A lysine in an exposed loop is the signature of the glycine cleavage system H protein, which carries its lipoyl cofactor on that side chain. This protein was the target for a 123-residue nanobody, altered one candidate at a time, with each candidate compared against the parent sequence, the best design up to that point. All structures and binding outcomes here were predicted from modelled interfaces, and none was measured.

Target sequence: MNTPSNLKYAKSDEWFDPATGKVGITDFAQSQLSDIVFVEILVEEGEDITAGKPIASVESVKASAEIYAPASGKVSKVNQGVVEKPELINSDPFGEAWLIQLDGGTAGDLMDSSAYEADSASRAH

Starting nanobody: QVQLQESGGGLVQAGGSLRVSCAASGRTFGINMMAWFRQAPGKEREFLAAMNWRGRTNYGDSVRGRFTISRDYAKNSVDLQLDGLRPEDTAVYYCAAFVRTSYGGIRELNQYWGQGTQVTVSS

Predicted structure:
């Protein structure tokens, strides 16, 4: 499992990059979901969002999931590239498969990479 | 609780076309998406195309641009149009339905599979 040390992590398996404001789902989450077939972004550019609100929906061959905001802020960008090519979540979850980008993002109650690795390992099947 | 019946397979020459259909019956309310897969002897099952409950579609790389998934309301089916067929497309074609077990959060999907329909492409 890849867990970049520069990111912050939610218990619900979202990552937040405080340096860029980008948000996505973790390598652990994509591995549990298996092949991602559909992504829908539930928020719009310019929208103010609060940590914990749904921001995306992901559908795979194994599961359907709502994705929650790991931080509060204004949505500056939405990634249409991942909507058009959902399999990027499986292949590049921390890179090309970011979902939204926040201006002035204020992190909620997030873990560092080592805490998230311990937490996700306790949930692995 | 969901029954799937494929039809439309058969023998076709290379470069030809077929249309395979998947009719779903039973408790279809919770279907999150329907998809087509194929499996040739000695190979792993391969994803071809899917349509979700909102009508969005996606395709596997090997068939993008050649295969088209659609809904046929007259037949109450989800169909896959197979164009530009090649001998390597020879396989059993399976329909699958992925049904939600609950609402909200992460929801595991129950999988239902048809019996498959044989597509054979001669050179």
């Amino acid at each position: 499992m890849n867990t970049p040390s520069n990111l912050k992590y939610a218990k619900s398996d979202e990552w937040f990059d405080p340096a860029t404001g980008k948000v996505g789902i973790t390598d652990f989450a994509q591995s549990q979901l298996s092949d991602i077939v559909f992504v829908e972004i539930l928020v719009e550019e310019g929208e103010d969002i609060t940590a914990g609100k749904p921001i995306a929906s992901v559908e795979s061959v194994k599961a359907s999931a709502e994705i929650y905001a790991p931080a509060s802020g204004k949505v500056s960008k939405v990634n249409q590239g991942v909507v058009e090519k959902p399999e990027l979540i499986n292949s590049d979850p921390f890179g090309e498969a970011w979902l939204i980008q926040l201006d002035g993002g204020t992190a909620g109650d997030l873990m560092d990479s080592s805490a998230y690795e311990a937490d996700s390992a306790s949930r692995a099947h | 609780q969901v029954q799937l019946q494929e039809s439309g397979g058969g023998l076709v020459q290379a470069g030809g076309s077929l249309r395979v259909s998947c009719a779903a019956s039973g408790r279809t309310f919770g279907i999150n998406m329907m998809a087509w897969f194929r499996q040739a002897p000695g190979k792993e099952r391969e994803f071809l195309a899917a349509m979700n409950w909102r009508g969005r579609t996606n395709y596997g790389d090997s068939v993008r641009g050649r295969f088209t998934i659609s809904r046929d309301y007259a037949k109450n089916s989800v169909d896959l149009q197979l164009d530009g067929l090649r001998p390597e497309d020879t396989a059993v074609y399976y329909c699958a339905a992925f049904v939600r077990t609950s609402y909200g959060g992460i929801r595991e999907l129950n999988q239902y599979w048809g019996q498959g329909t044989q597509v054979t492409v001669s050179s």

Residues are numbered sequentially along each chain, without an antibody numbering scheme. In the starting model, the binder's CDR1 and CDR2 gathered around a target strand bearing Val37, Phe38 and Glu40, and also reached Glu59. CDR3 ran along the target from Val61 and Lys62, the loop lysine, to Glu66.

## Candidate 1: A50I/R56V/G105F/Q111W

The A50I/R56V/G105F/Q111W variant was predicted to be a worse binder than the parent sequence. It could not be placed on the target with confidence. In the parent, the binder's Ala50 and Arg56 lay against target Phe38, while Gly105 and Gln111 hydrogen-bonded to the backbone of target Glu66 and Val61. Larger side chains may have crowded these spots, but no single change could be blamed.

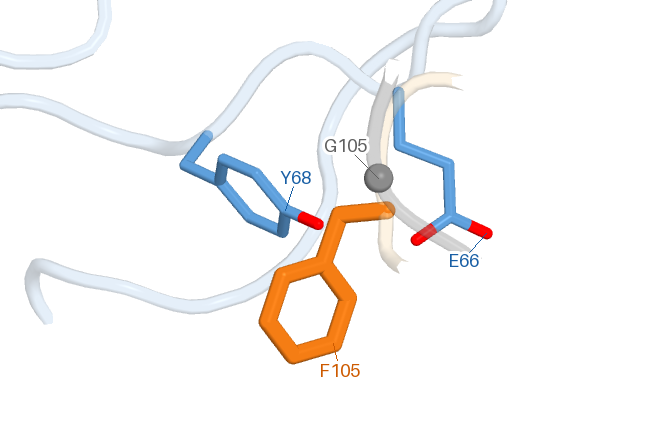
G105F near target Glu66 and Tyr68, with the variant laid onto the earlier design's pose (old side chain gray, new one orange, target residues blue). Dashes in these pictures mark polar contacts in a single prediction; a bond that most other predictions lack is treated as absent in the text.

## Candidate 2: L109F

Adding L109F to the binder was expected to tighten binding. Leu109 in CDR3 had made a backbone hydrogen bond with target Lys62 and rested against Lys62 and Ala63. Phenylalanine kept all of this and also reached Ser64, suggesting that its broad ring covered the loop more fully. The binder's Ile106 meanwhile traded target Ala65 for Leu33. The change was carried forward.

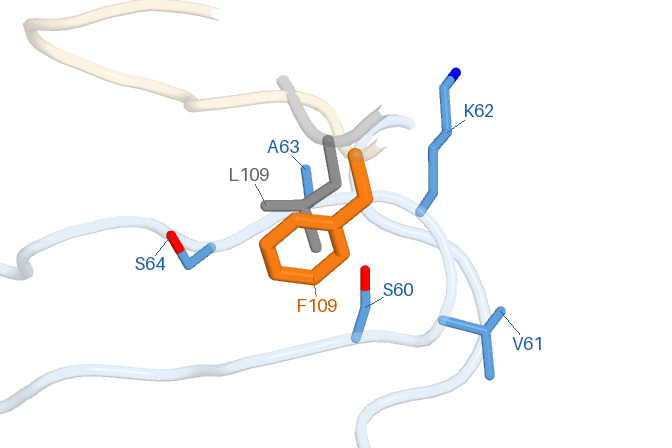
L109F beside target residues Ser60 through Ser64.

## Candidate 3: Y103S/E108P

With Y103S/E108P in CDR3, predicted affinity climbed. Binder position 103 had no lasting target contact as either residue. Glu108 had leaned on target Lys62, whereas proline only grazed Lys62 and Ala63, and the binder's framework Phe37 gained contact with target Val61. Proline restricts the backbone and may have steadied the loop, although this pair could not separate the two effects. Both changes were kept.

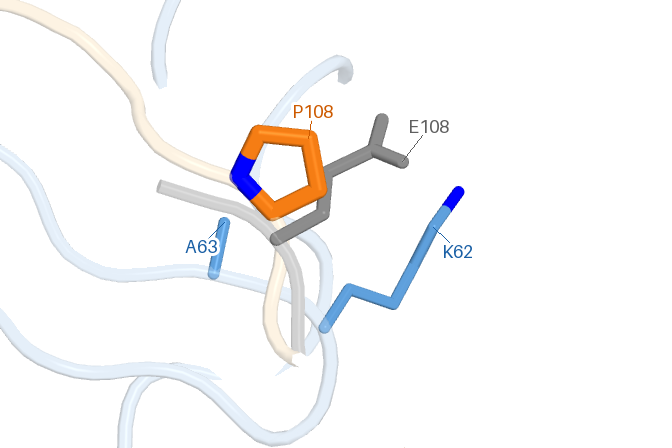
E108P beside target Lys62 and Ala63.

## Candidate 4: R100T

Against the parent sequence, R100T was predicted to leave binding about the same. Arginine and threonine at this CDR3 position both just brushed target Ser64, so the long, charged side chain apparently added little here. The parent stood.

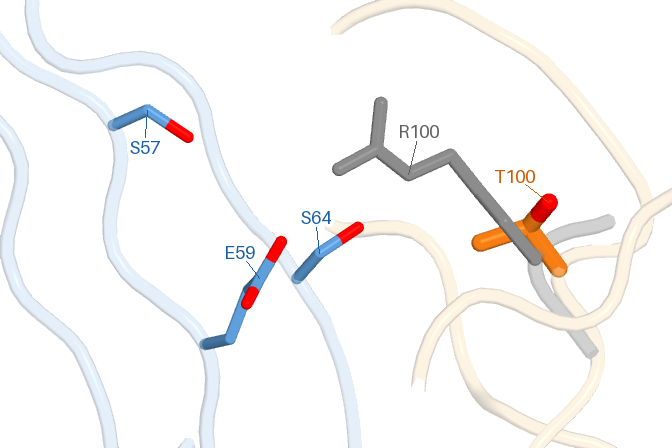
R100T with target Ser57, Glu59 and Ser64.

## Candidate 5: A50L/R56Y/T57S/R107P

The modelled interaction of the A50L/R56Y/T57S/R107P variant lost a great deal of strength. No reliable pose emerged. The binder's Ala50 and Arg56 had pressed on target Phe38, Thr57 had skimmed it, and Arg107 had shared a backbone hydrogen bond with target Ser64. Proline lacks a backbone NH and could have disrupted that pairing, or leucine and tyrosine could have crowded Phe38. All four changes were dropped.

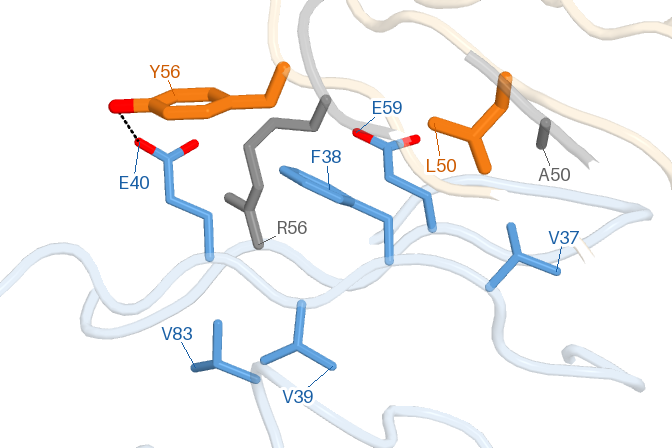
R56Y and A50L near target Val37, Phe38, Glu40 and Glu59.

## Candidate 6: S102G

The S102G variant was a better predicted binder than the parent sequence. Neither residue at this CDR3 position held a target contact. Elsewhere, the binder's Arg100 settled against target Ser64, and its Phe37 left target Val61. Glycine may have allowed a more comfortable turn, but the contacts did not establish a cause. This variant became the parent.

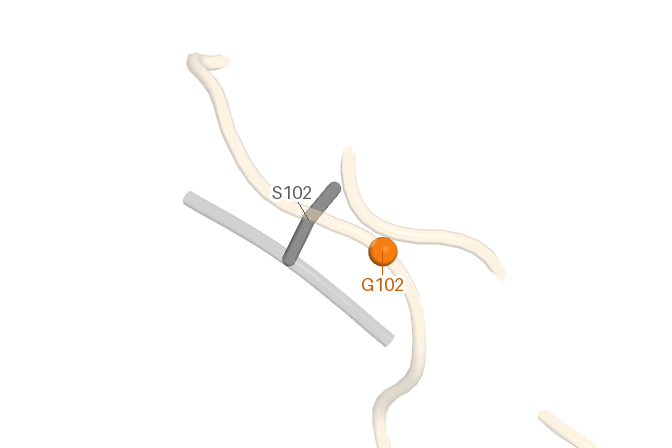
S102G, with no target residue close enough to be drawn.

## Candidate 7: R54A/R56K/P108T/F109K

Adding R54A/R56K/P108T/F109K was expected to weaken binding. Alanine gave up the packing and salt bridge that the binder's Arg54 had made with target Glu40. Lys56 still lay on target Phe38, and Thr108 touched as lightly as proline had. Lys109 retained the contacts of phenylalanine and added a salt bridge to target Glu59 and a hydrogen bond to the Ser60 backbone, while the binder's Asn52 lost its bond to Glu59. The new polar contacts apparently did not repay the combined losses, and the set was discarded.

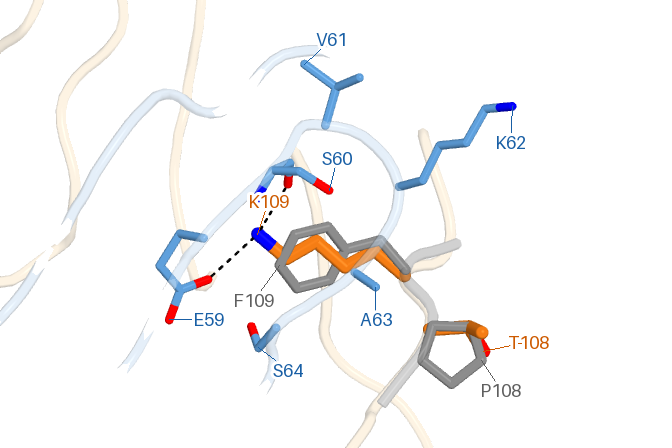
F109K and P108T beside target residues Glu59 through Ser64.

## Candidate 8: P108E

When P108E restored the original glutamate, computed affinity slipped. Both residues made only glancing contact with target Lys62 and Ala63, and glutamate formed no salt bridge with the lysine. This isolated reversal supported a role for proline in candidate 3, probably through loop shape. Pro108 stayed.

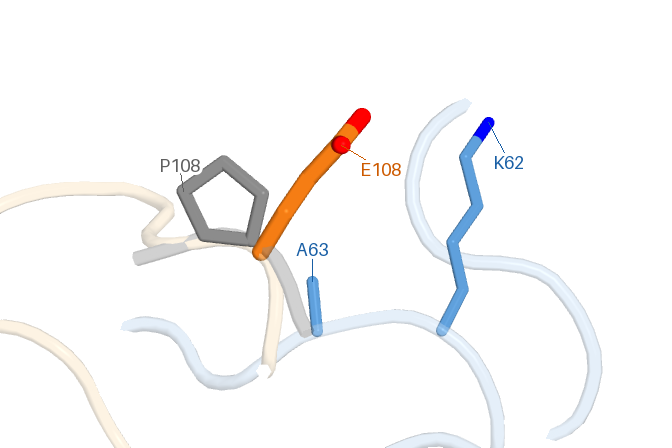
P108E next to target Lys62 and Ala63.

## Candidate 9: W53Y

W53Y was predicted to leave the binder essentially unchanged. Tryptophan at this CDR2 position only grazed target Glu59 in the current parent, and tyrosine did likewise. Ring size seemed to matter little at the rim of the interface, and the change was not adopted.

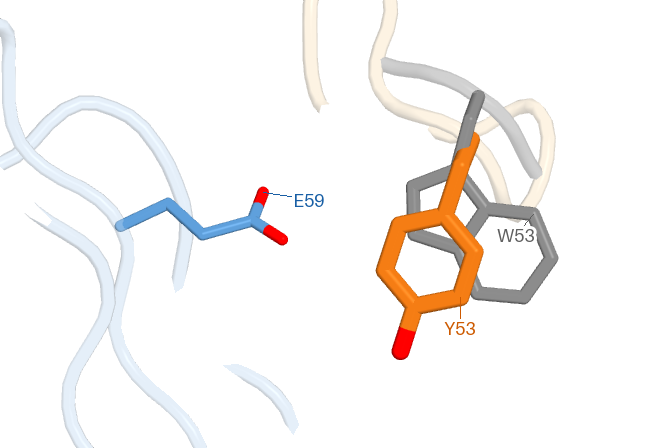
W53Y near target Glu59.

## Candidate 10: T57V

The T57V variant kept roughly the modelled strength of the parent sequence. Threonine and valine have similar shapes, and each only skimmed target Phe38 from CDR2. Replacing a hydroxyl with a methyl group apparently bought nothing so far from the ring, and Thr57 remained.

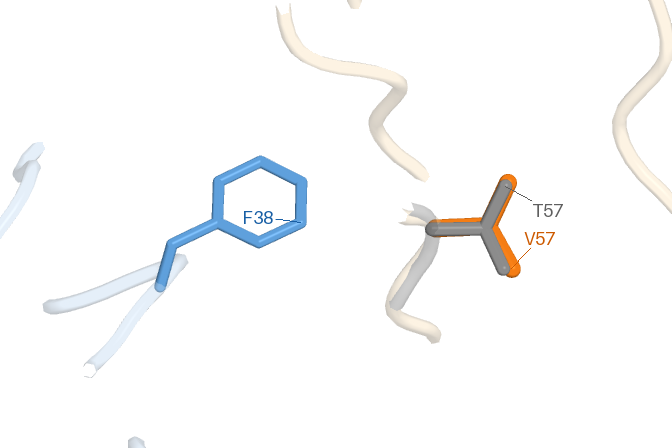
T57V near target Phe38.

## Candidate 11: N52M

The N52M variant was predicted to bind less well than the parent sequence. Asn52 in CDR2 had both packed against target Phe38 and hydrogen-bonded to Glu59. Methionine touched both but could not supply that bond, and the binder's Arg54 also lost its salt bridge with target Glu40. A compact polar group seemed better suited to this spot between a ring and a carboxylate, so Asn52 was retained.

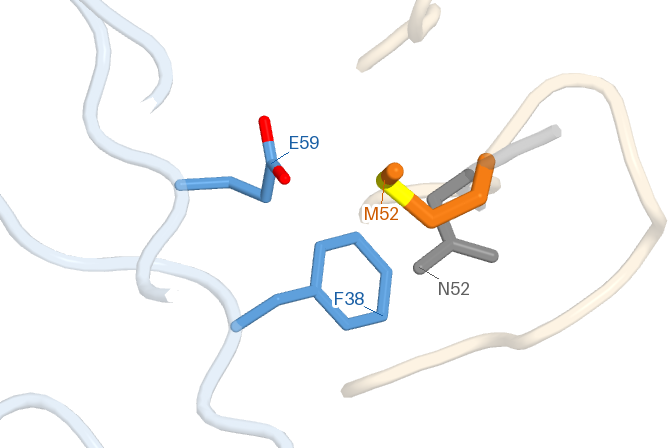
N52M with target Phe38 and Glu59.

## Candidate 12: M33V

Adding M33V was expected to make binding much weaker. Met33 in CDR1 had spanned target Val37 and Phe38, but the shorter, branched valine reached only Phe38. The size of the penalty for this lone change suggested that the position needed enough reach to cover both hydrophobic residues. It was rejected.

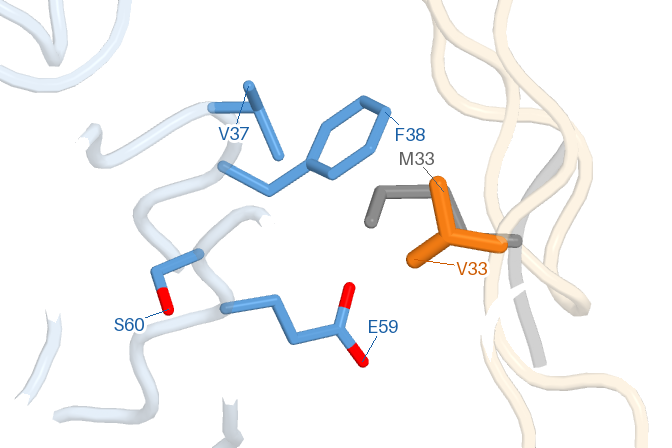
M33V facing target Val37, Phe38, Glu59 and Ser60.

## Candidate 13: N52S/R54K/T57L/N58D

With N52S/R54K/T57L/N58D in CDR2, predicted affinity fell sharply. The model found no trustworthy pose. In the parent, the binder's Asn52 had bonded to target Glu59, Arg54 to Glu40 and Asn58 to the Val37 backbone, with Thr57 at the edge of Phe38. Aspartate cannot donate a hydrogen bond as asparagine does, and it might also have been repelled by nearby target Glu84 and Glu87. The causes could not be separated, and the parent was kept.

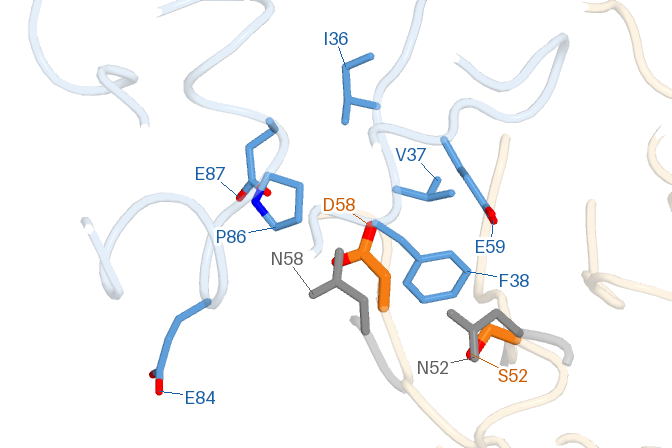
N58D and N52S near target Val37, Phe38, Glu59, Glu84 and Glu87.

## Candidate 14: R100Q

Against the parent sequence, R100Q was predicted to give a poorer binder. The binder's Arg100 now rested on target Ser64, and glutamine replaced that packing with a hydrogen bond. An exposed bond may gain little over bonding to water, but the contacts did not explain why glutamine suffered when threonine had been tolerated in an earlier parent. The change was dropped.

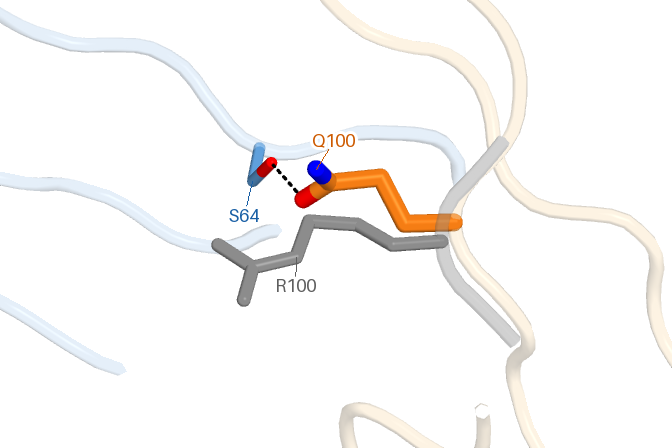
R100Q beside target Ser64.

## Candidate 15: R54K/N58G

The modelled interaction of the R54K/N58G variant lost strength. The binder's Lys54 preserved the salt bridge with target Glu40 but not arginine's packing. Gly58 gave up asparagine's hydrogen bond to the target Val37 backbone and most of its contact with Phe38, and the binder's Asn52 lost its bond to target Glu59. This looked like a general loosening of CDR2, to which either change could have contributed. Neither was kept.

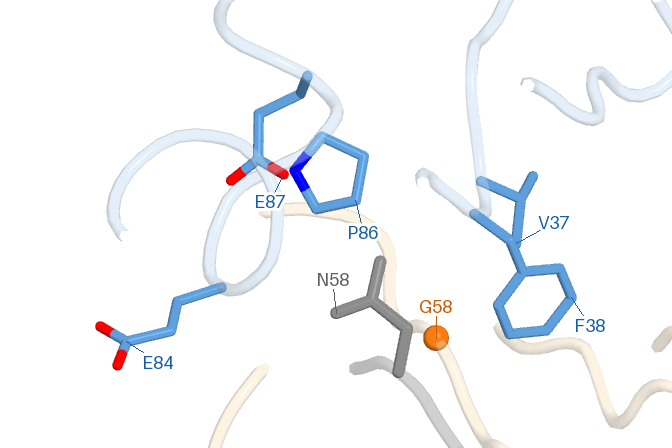
N58G near target Val37, Phe38, Glu84, Pro86 and Glu87.

## Candidate 16: I106H

The I106H variant was predicted to bind better than the parent sequence. Ile106 in CDR3 had by now only brushed target Ala63, Ser64 and Ala65, whereas histidine sat firmly against Ala63. A flat ring may have fitted that small side chain better than branched isoleucine did. The binder's Arg100 stopped packing against target Ser64, and the change was carried forward.

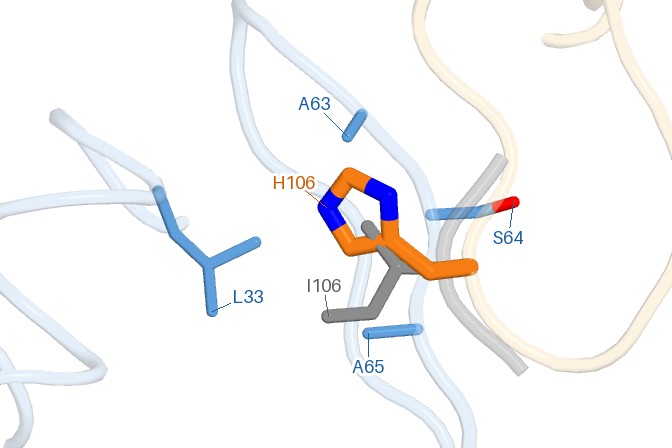
I106H with target Leu33, Ala63, Ser64 and Ala65.

## Candidate 17: W53R

Adding W53R was expected to make little difference to binding. The binder's Trp53 had grazed target Glu59, and arginine made no persistent contact despite its opposite charge to the glutamate. As with tyrosine, the position appeared tolerant, and Trp53 stayed.

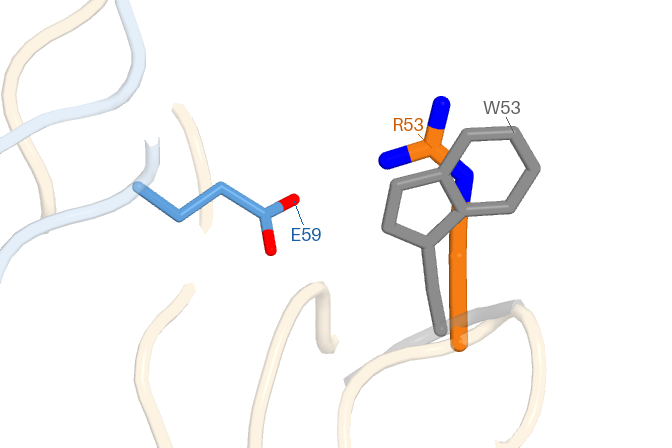
W53R near target Glu59.

## Candidate 18: F29S/M33F/R100P/N110K

Where F29S/M33F/R100P/N110K was made, predicted affinity rose. Binder positions 29, 100 and 110 had no stable target contact before or after. Phe33 covered target Val37 and Phe38, as methionine had, and extended to Glu59. The binder's Phe109 also reached Glu59, and its framework Arg64 gained a salt bridge with target Glu87. In exchange, the binder's Asn32 and Asn52 lost hydrogen bonds to Glu59, and Asn58 came off Phe38. Broader coverage by Phe33 would fit the lesson of M33V, but it was never tested alone. All four changes were kept.

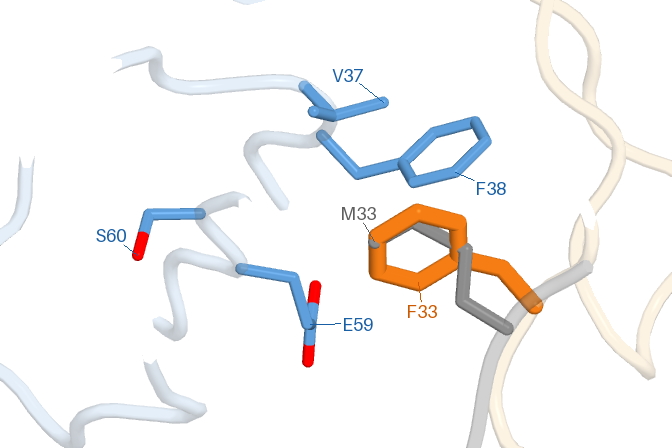
M33F facing target Val37, Phe38, Glu59 and Ser60.

## What the predictions favored

Candidate 18 was the best design overall, with a confidently modelled interface and far better predicted binding than the start. It carried F29S/M33F/R100P/S102G/Y103S/I106H/E108P/L109F/N110K.

Final nanobody: QVQLQESGGGLVQAGGSLRVSCAASGRTSGINFMAWFRQAPGKEREFLAAMNWRGRTNYGDSVRGRFTISRDYAKNSVDLQLDGLRPEDTAVYYCAAFVPTGSGGHRPFKQYWGQGTQVTVSS

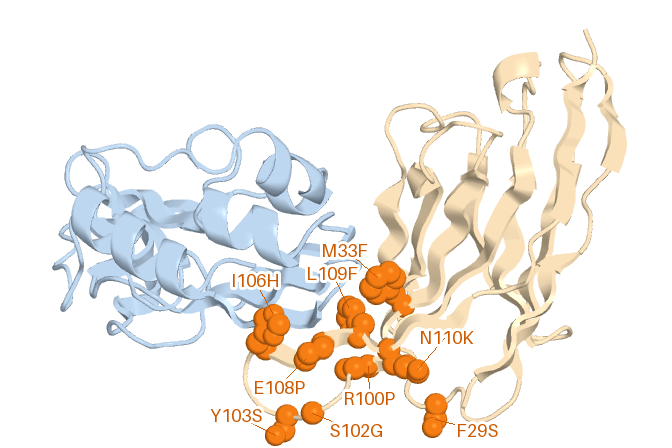
The final complex, with the target pale blue, the binder pale orange and side chains that differ from the start shown as orange spheres.

At target Val37 and Phe38, the predictions favored a long or aromatic hydrophobic side chain at binder position 33, with Phe47, Ala50, Asn52 and Arg56 around it and Asn58 bonded to the Val37 backbone. Nearby, binder Asp61 and Arg64 paired with target Lys85 and Glu87. Sets that altered binder Arg54 all fared worse, although its salt bridge to Glu40 was absent from the final model.

Along target Val61 to Glu66, they favored a CDR3 held by backbone hydrogen bonds from binder positions 105, 107 and 109, with Phe98 and Gln111 engaging Val61. Rings suited 106 and 109, while proline at 108 and glycine at 102 probably helped by shaping the loop. Binder positions 53 and 57 tolerated the single changes tried, without gain.

The predictions argued against a short side chain at binder position 33, methionine at 52, glutamine at 100 and glutamate at 108. They also disfavored, though only in combined changes, enlarging Ala50, replacing Asn58, or putting bulk at 105 or proline at 107. Above all, they favored covering the target's Val37 and Phe38 while preserving the backbone pairing beside its lysine loop.